The target is a bacterial putative pterin-4-alpha-carbinolamine dehydratase: MANKLSNDEIQAGLRALPGWSLVEGRIEKVFSFGTYADGVAFAVKVAMAAEKADHHPDSLEILWGKVKVAYVTHSAGGVTKLDLEQAAKVDTLA

The starting design is a 65-residue minibinder: QNVEVTRRELENGYEMELHDPDDGDSMKVVVPGPPGVRPSPAMRAFMELVLEIIQRLWLRAKARR

Structure prediction before any mutation:
Amino acid sequence: MANKLSNDEIQAGLRALPGWSLVEGRIEKVFSFGTYADGVAFAVKVAMAAEKADHHPDSLEILWGKVKVAYVTHSAGGVTKLDLEQAAKVDTLA
Amino acid sequence: QNVEVTRRELENGYEMELHDPDDGDSMKVVVPGPPGVRPSPAMRAFMELVLEIIQRLWLRAKARR
């Protein structure tokens, strides 16, 4: 079970995660795509990775040409190392 | 598995929330639809299918626990 990270620990982890930021207690990133279909395909890949890892995003917003992904670990009450690891995995799917 | 699924129709899209009352885990999925245009019946069906796929993946992970 991962422990809640301090804000300093989160910011340190985010230095390795371009485009991810801490917003209202979650780490978030918006991914852009040339078509709606590419965004949907990406969102499904994120959901498949989450199923495999048994750790899901807090939210998925499947916008028009963009997908917003947010992570937080509810059982820990905040962002954990697992959230940072999944953010890195999600970057590989884009 | 005793997970809770809620779905809401938005003005031009859909929203789904998945919640596990046992551990408090949740995921919110939003498909707001095309901006400024009422989606066709085919687009609505597609949005619902996307939500269904994501729901089944979430439930599959919960069933393995």

The site combines an exposed strand edge of the target (D58 to L63), a neighbouring helix carrying Y36, V40, A47, M48 and E51, and the connecting loop, which includes D54 and H56. The binder's third strand pairs with that edge through the backbones of K28 and V30, while its helix lies along the target helix. All structures and binding outcomes described here are computed, and none has been measured. Each trial modifies the working design, meaning the best design so far.

Trial 1 combines D25T and R65K. Binder D25, on the third strand, grazes target H56 and H74, and the terminal R65 forms a salt bridge with target D54. Predicted affinity falls sharply. Neither new residue holds a steady contact, and binder S26 loses its hydrogen bond to target H74. Lysine preserves the charge but not the salt bridge, though either replacement could account for the fall.

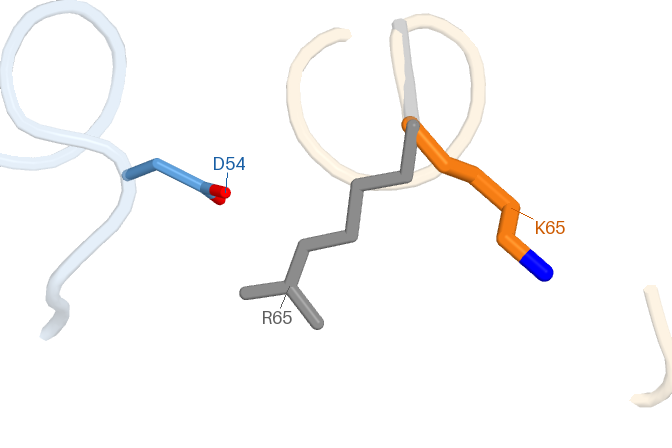
R65K beside target D54, with the old side chain in gray, the new one in orange and the target in blue. Only one of the repeated predictions is pictured each time, with dashes for its possible hydrogen bonds; the description keeps to bonds found in a majority of the models.

Trial 2 makes L57R in the binder helix, where the leucine rests against target A47, M48 and E51. The result is a large fall in predicted affinity, and the binder can no longer be placed reliably. A long, charged side chain probably suits this largely nonpolar patch poorly, even with a glutamate nearby.

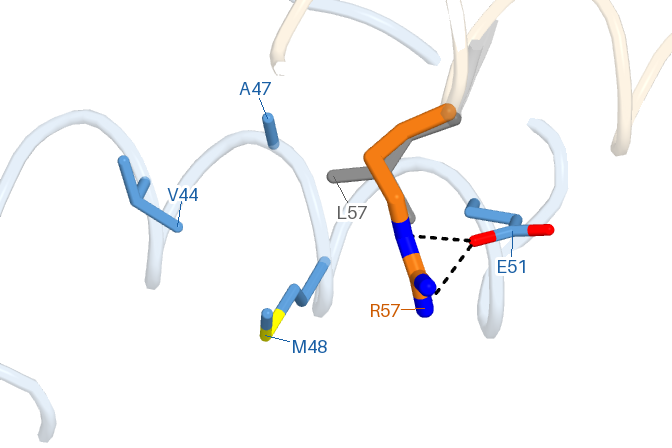
L57R with target V44, A47, M48 and E51.

Trial 3 pairs V50F with L57F. Binder V50 touches target V40, two helical turns from where the leucine meets target A47, M48 and E51. Predicted affinity falls steeply, and no dependable binding arrangement emerges. The rings may be too bulky to fit between the helices, but their effects cannot be separated.

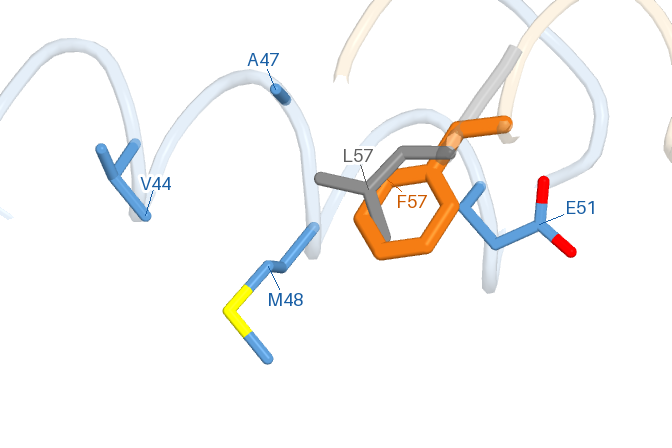
L57F with target V44, A47, M48 and E51.

Trial 4 introduces P34K in the loop after the binder's third strand, where the proline lies against target W64. Predicted affinity rises, and this becomes the working design. The lysine keeps that contact, while binder V29 and P35 lose theirs with target L60 and W64, respectively. The contacts do not explain the gain; a less constrained loop is one possibility.

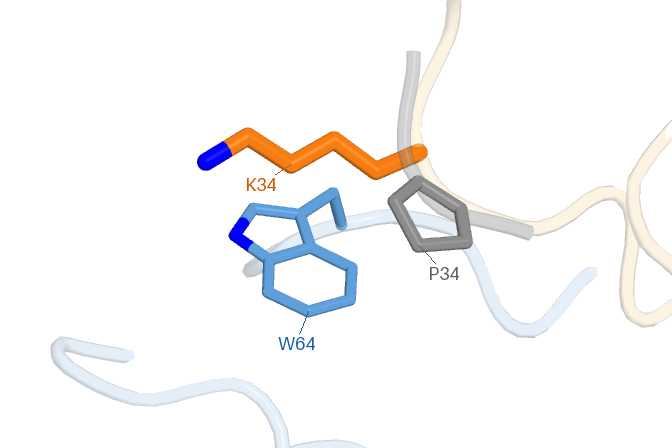
P34K beside target W64.

Trial 5 tests L57V, shortening the side chain that meets target A47, M48 and E51. Predicted affinity falls by a wide margin. Valine reaches the same residues, but binder R60 no longer rests against target E51. Together with the arginine result, this suggests a need for leucine's particular shape, and valine's lower helix propensity may also matter.

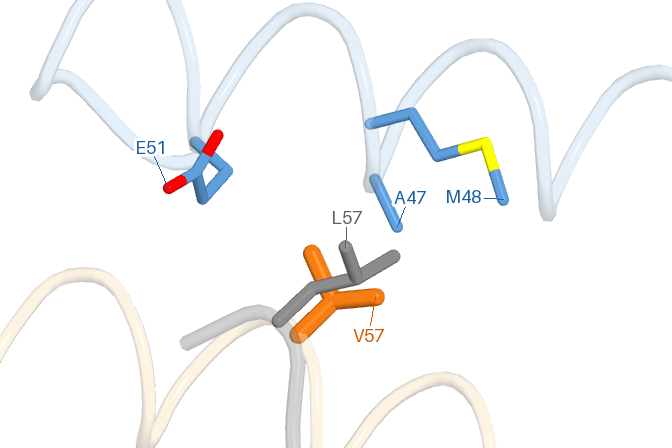
L57V with target A47, M48 and E51.

Trial 6 makes D25E, at an aspartate that only brushes target H56 in the working design. Predicted affinity rises, and the replacement is carried forward. The glutamate contacts target T73 and H74 and forms hydrogen bonds to the backbones of H74 and S75 and to the S75 side chain. Since the charge is unchanged, the likely benefit is the reach of an extra methylene group.

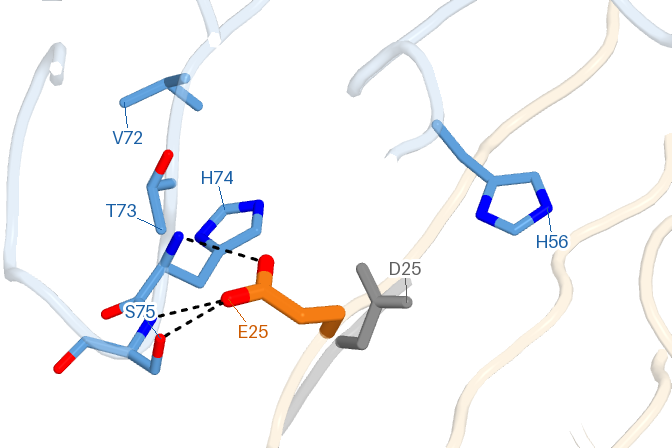
D25E with target H56, V72, T73, H74 and S75.

Trial 7 reverses a charge in the binder helix with R60E. The arginine lies against target E51 and forms a salt bridge with it. A large fall in predicted affinity follows. The new glutamate stays close to target E51, so an attraction has probably become a repulsion.

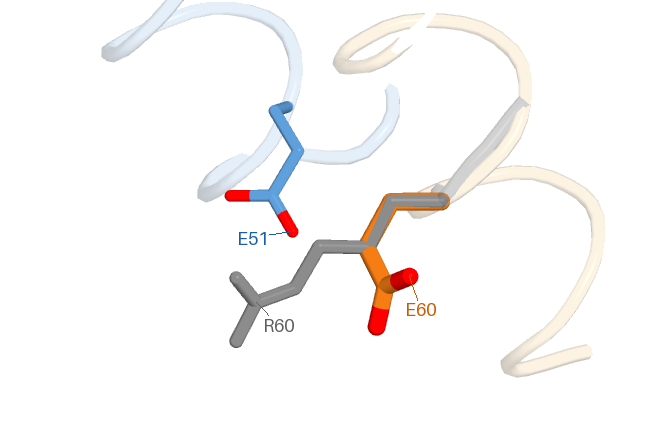
R60E beside target E51.

Trial 8 combines P32A and W58F. Binder P32, at the end of the pairing strand, touches target L63, and binder W58, in the helix, leans on target H56. Predicted affinity rises, and both replacements join the working design. The alanine backbone forms hydrogen bonds with target Y36 and the backbone of target I62, while phenylalanine retains the histidine contact. Binder E25 shifts from target T73 and H74 toward H55, and both it and binder D23 now sit near the like-charged target D54. Alanine supplies the backbone NH that proline lacks, plausibly extending the strand pairing, although neither replacement is tested alone.

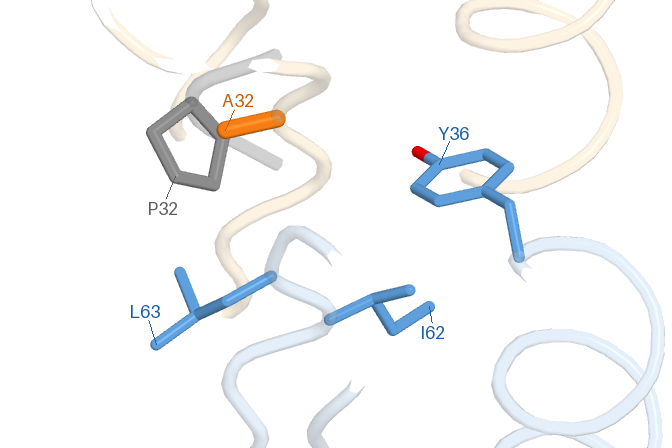
P32A with target Y36, I62 and L63.

Trial 9 applies F58D to the binder ring that now meets target H56. Predicted affinity is essentially unchanged, and the working design keeps phenylalanine. Aspartate scarcely reaches the histidine, but binder E25 returns to target T73 and H74, and the like-charge approaches to target D54 disappear. These shifts may offset the loss of the ring.

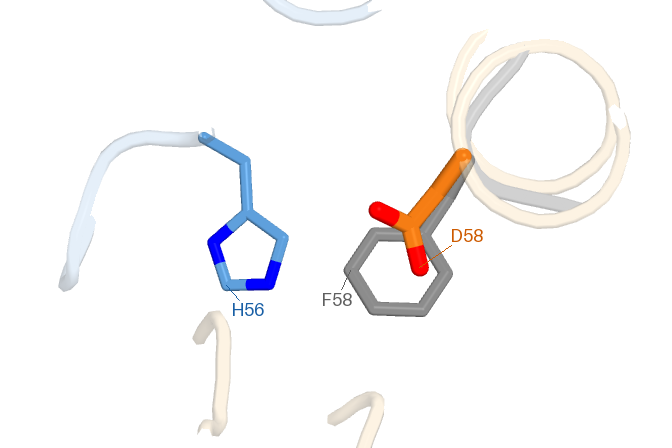
F58D beside target H56.

Trial 10 makes F58G and R64K. Binder F58 contacts target H56, while binder R64 forms a salt bridge with target E51 and a hydrogen bond to its backbone. Here predicted affinity falls. Neither new residue keeps a steady contact, although binder I54 and L59 now reach target L60 and H56, respectively. Glycine may weaken the helix as well as remove packing, but its share of the fall is not isolated.

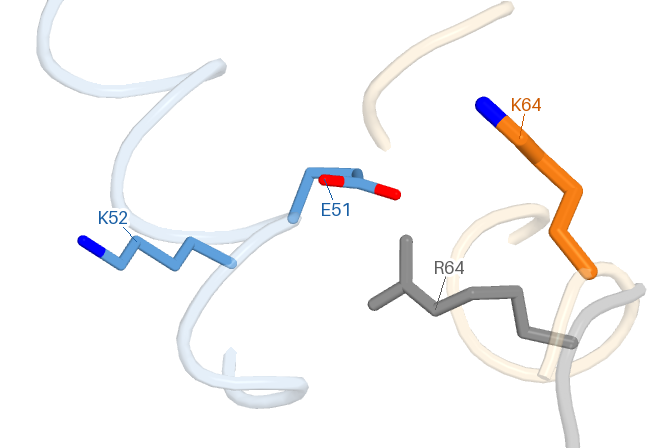
R64K with target E51 and K52.

Trial 11 joins V50D, at the valine touching target V40, with R64I, at the arginine paired with target E51. Predicted affinity falls sharply. The aspartate remains against target V40, the isoleucine hardly meets target E51, and binder A32 loses its hydrogen bond to target Y36, among other shifts. A plausible cause is the cost of stripping water from a carboxylate on a nonpolar surface, though the isoleucine could contribute.

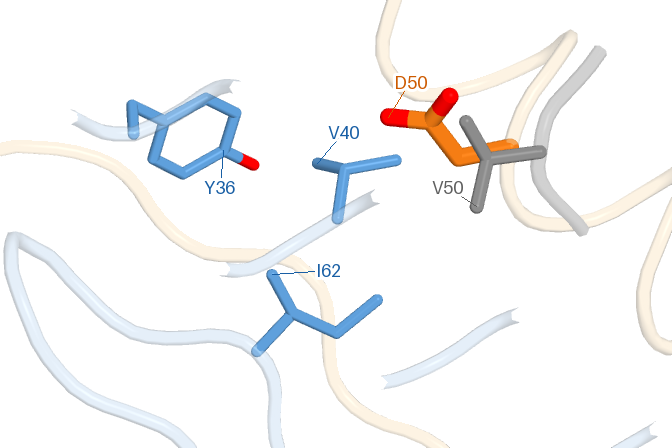
V50D with target Y36, V40 and I62.

Trial 12 alters the pairing strand with V30H and V31L. Binder V30 makes backbone hydrogen bonds with target L60 and I62 and touches target E61, and binder V31 grazes target Y36 and I62. Predicted affinity holds level, so neither is kept. Histidine preserves the valine's contacts, and leucine sits more closely against target I62. The tolerance probably reflects a pairing made by backbone atoms.

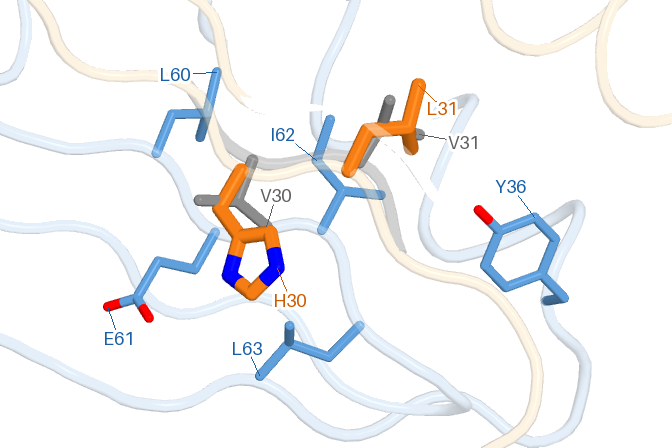
V30H and V31L with target Y36, L60, E61, I62 and L63.

Trial 13 combines V31I, at the valine lightly touching target Y36 and I62, with K34R, at the lysine lying on target W64. There is little change in predicted affinity, and the working design stands. Isoleucine makes fuller contact with target I62, and arginine stays on the tryptophan. Both positions appear to accept similar side chains without a net benefit.

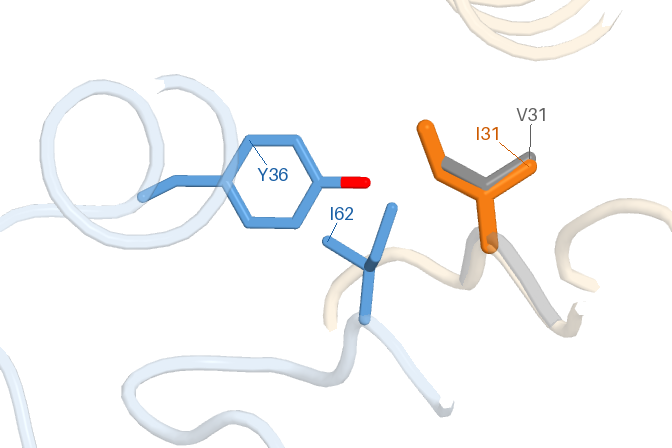
V31I with target Y36 and I62.

Trial 14 makes V50A, trimming the binder's contact with target V40. Predicted affinity stays about the same, and valine is retained. Alanine only just reaches the target, but binder M43 and F46 gain contact with target Y36, and binder I53 with target V44, while binder P35 leaves target W64. Neighbours on the helix seem able to compensate for a smaller nonpolar residue.

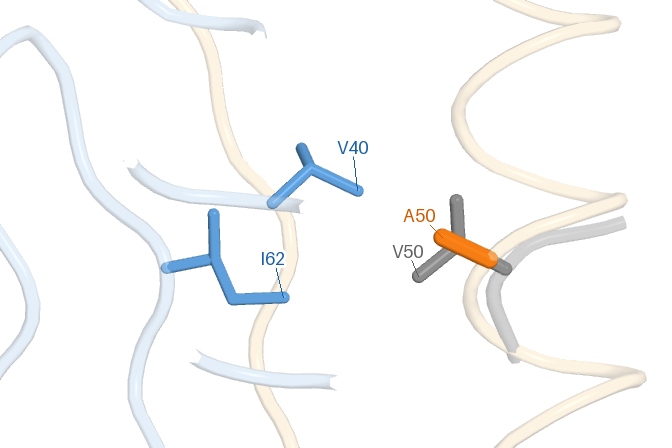
V50A with target V40 and I62.

Trial 15 pairs M43I with R64Y. Binder M43 skims target Y36, and binder R64 holds its salt bridge and hydrogen bond to target E51. Predicted affinity hardly moves, and the pair is not adopted. Neither new residue has a steady target contact, which suggests that the arginine's bonds add little, perhaps because water competes for them at the helix end.

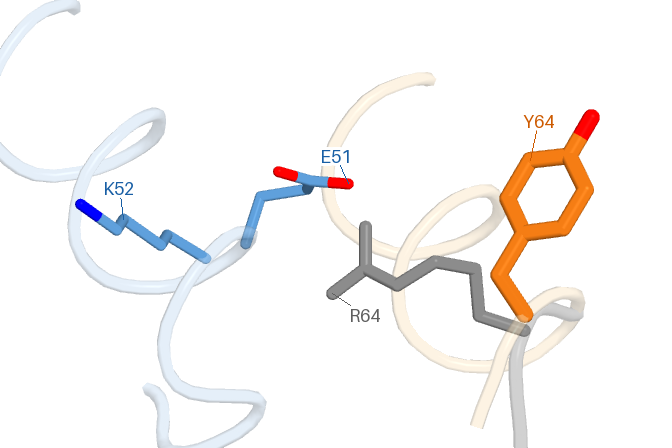
R64Y with target E51 and K52.

Trial 16 introduces F46L and I54L, at binder helix positions that touch target V40 and A47, respectively. The predicted affinity is comparable, leaving the working design as it is. Binder L54 keeps its contact, whereas binder L46 and V50 no longer engage target V40. Close packing at this end of the helix may therefore be dispensable.

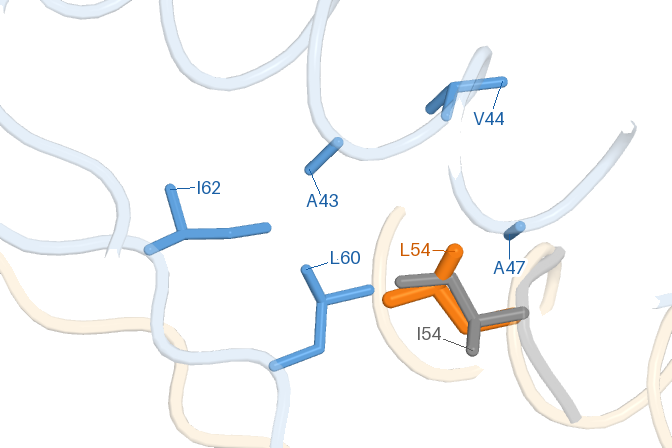
I54L with target A43, V44, A47, L60 and I62.

Trial 17 tests R64F alone, replacing the arginine bonded to target E51. Predicted affinity shows no clear change, and arginine stays. Phenylalanine makes no lasting contact, so this salt bridge appears expendable. By inference, the falls in trials 10 and 11 owe more to F58G and V50D than to the accompanying replacements of binder R64.

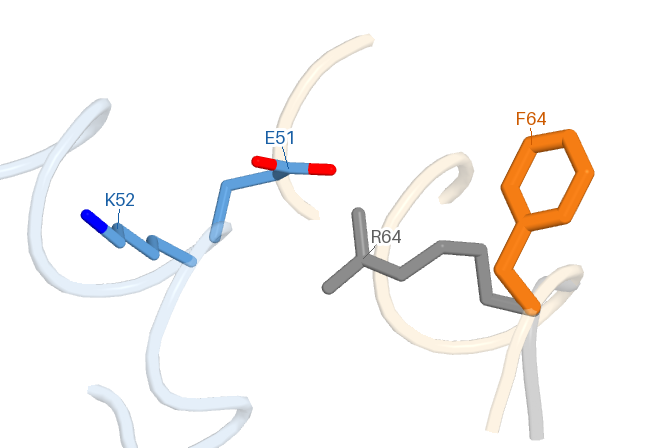
R64F with target E51 and K52.

The best design overall comes from trial 8 and carries D25E, P32A, P34K and W58F, with predicted affinity far above that of the start: QNVEVTRRELENGYEMELHDPDDGESMKVVVAGKPGVRPSPAMRAFMELVLEIIQRLFLRAKARR

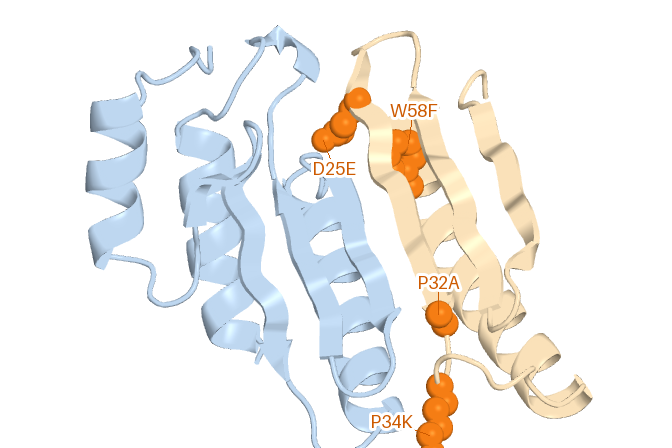
The final complex, with the target in pale blue, the binder in pale orange and the side chains that differ from the start as orange spheres.

Against this target, the predictions favor a binder that pairs a strand with the exposed edge and fits a helix against the adjacent nonpolar surface. The clearest side-chain requirements are leucine at binder position 57, facing target A47, M48 and E51, and arginine rather than glutamate at binder position 60, opposite target E51. Binder positions 28, 30 and 32 carry the backbone pairing, which probably benefits from a free NH at 32. Glutamate is preferred to aspartate at binder position 25, where in the final design it forms hydrogen bonds with target H56, and lysine is preferred to proline at 34, beside target W64.

Binder positions 30, 31, 43, 46 and 54 tolerate the alternatives tried, 64 can do without its salt bridge, and 58 accepts phenylalanine or aspartate. Position 50 is best kept small and nonpolar. The predictions argue against a shorter or charged residue at 57 and an acid at 60 and, less certainly because the replacements come in pairs, against aromatic rings at 50 and 57, aspartate at 50, glycine at 58, and D25T together with R65K.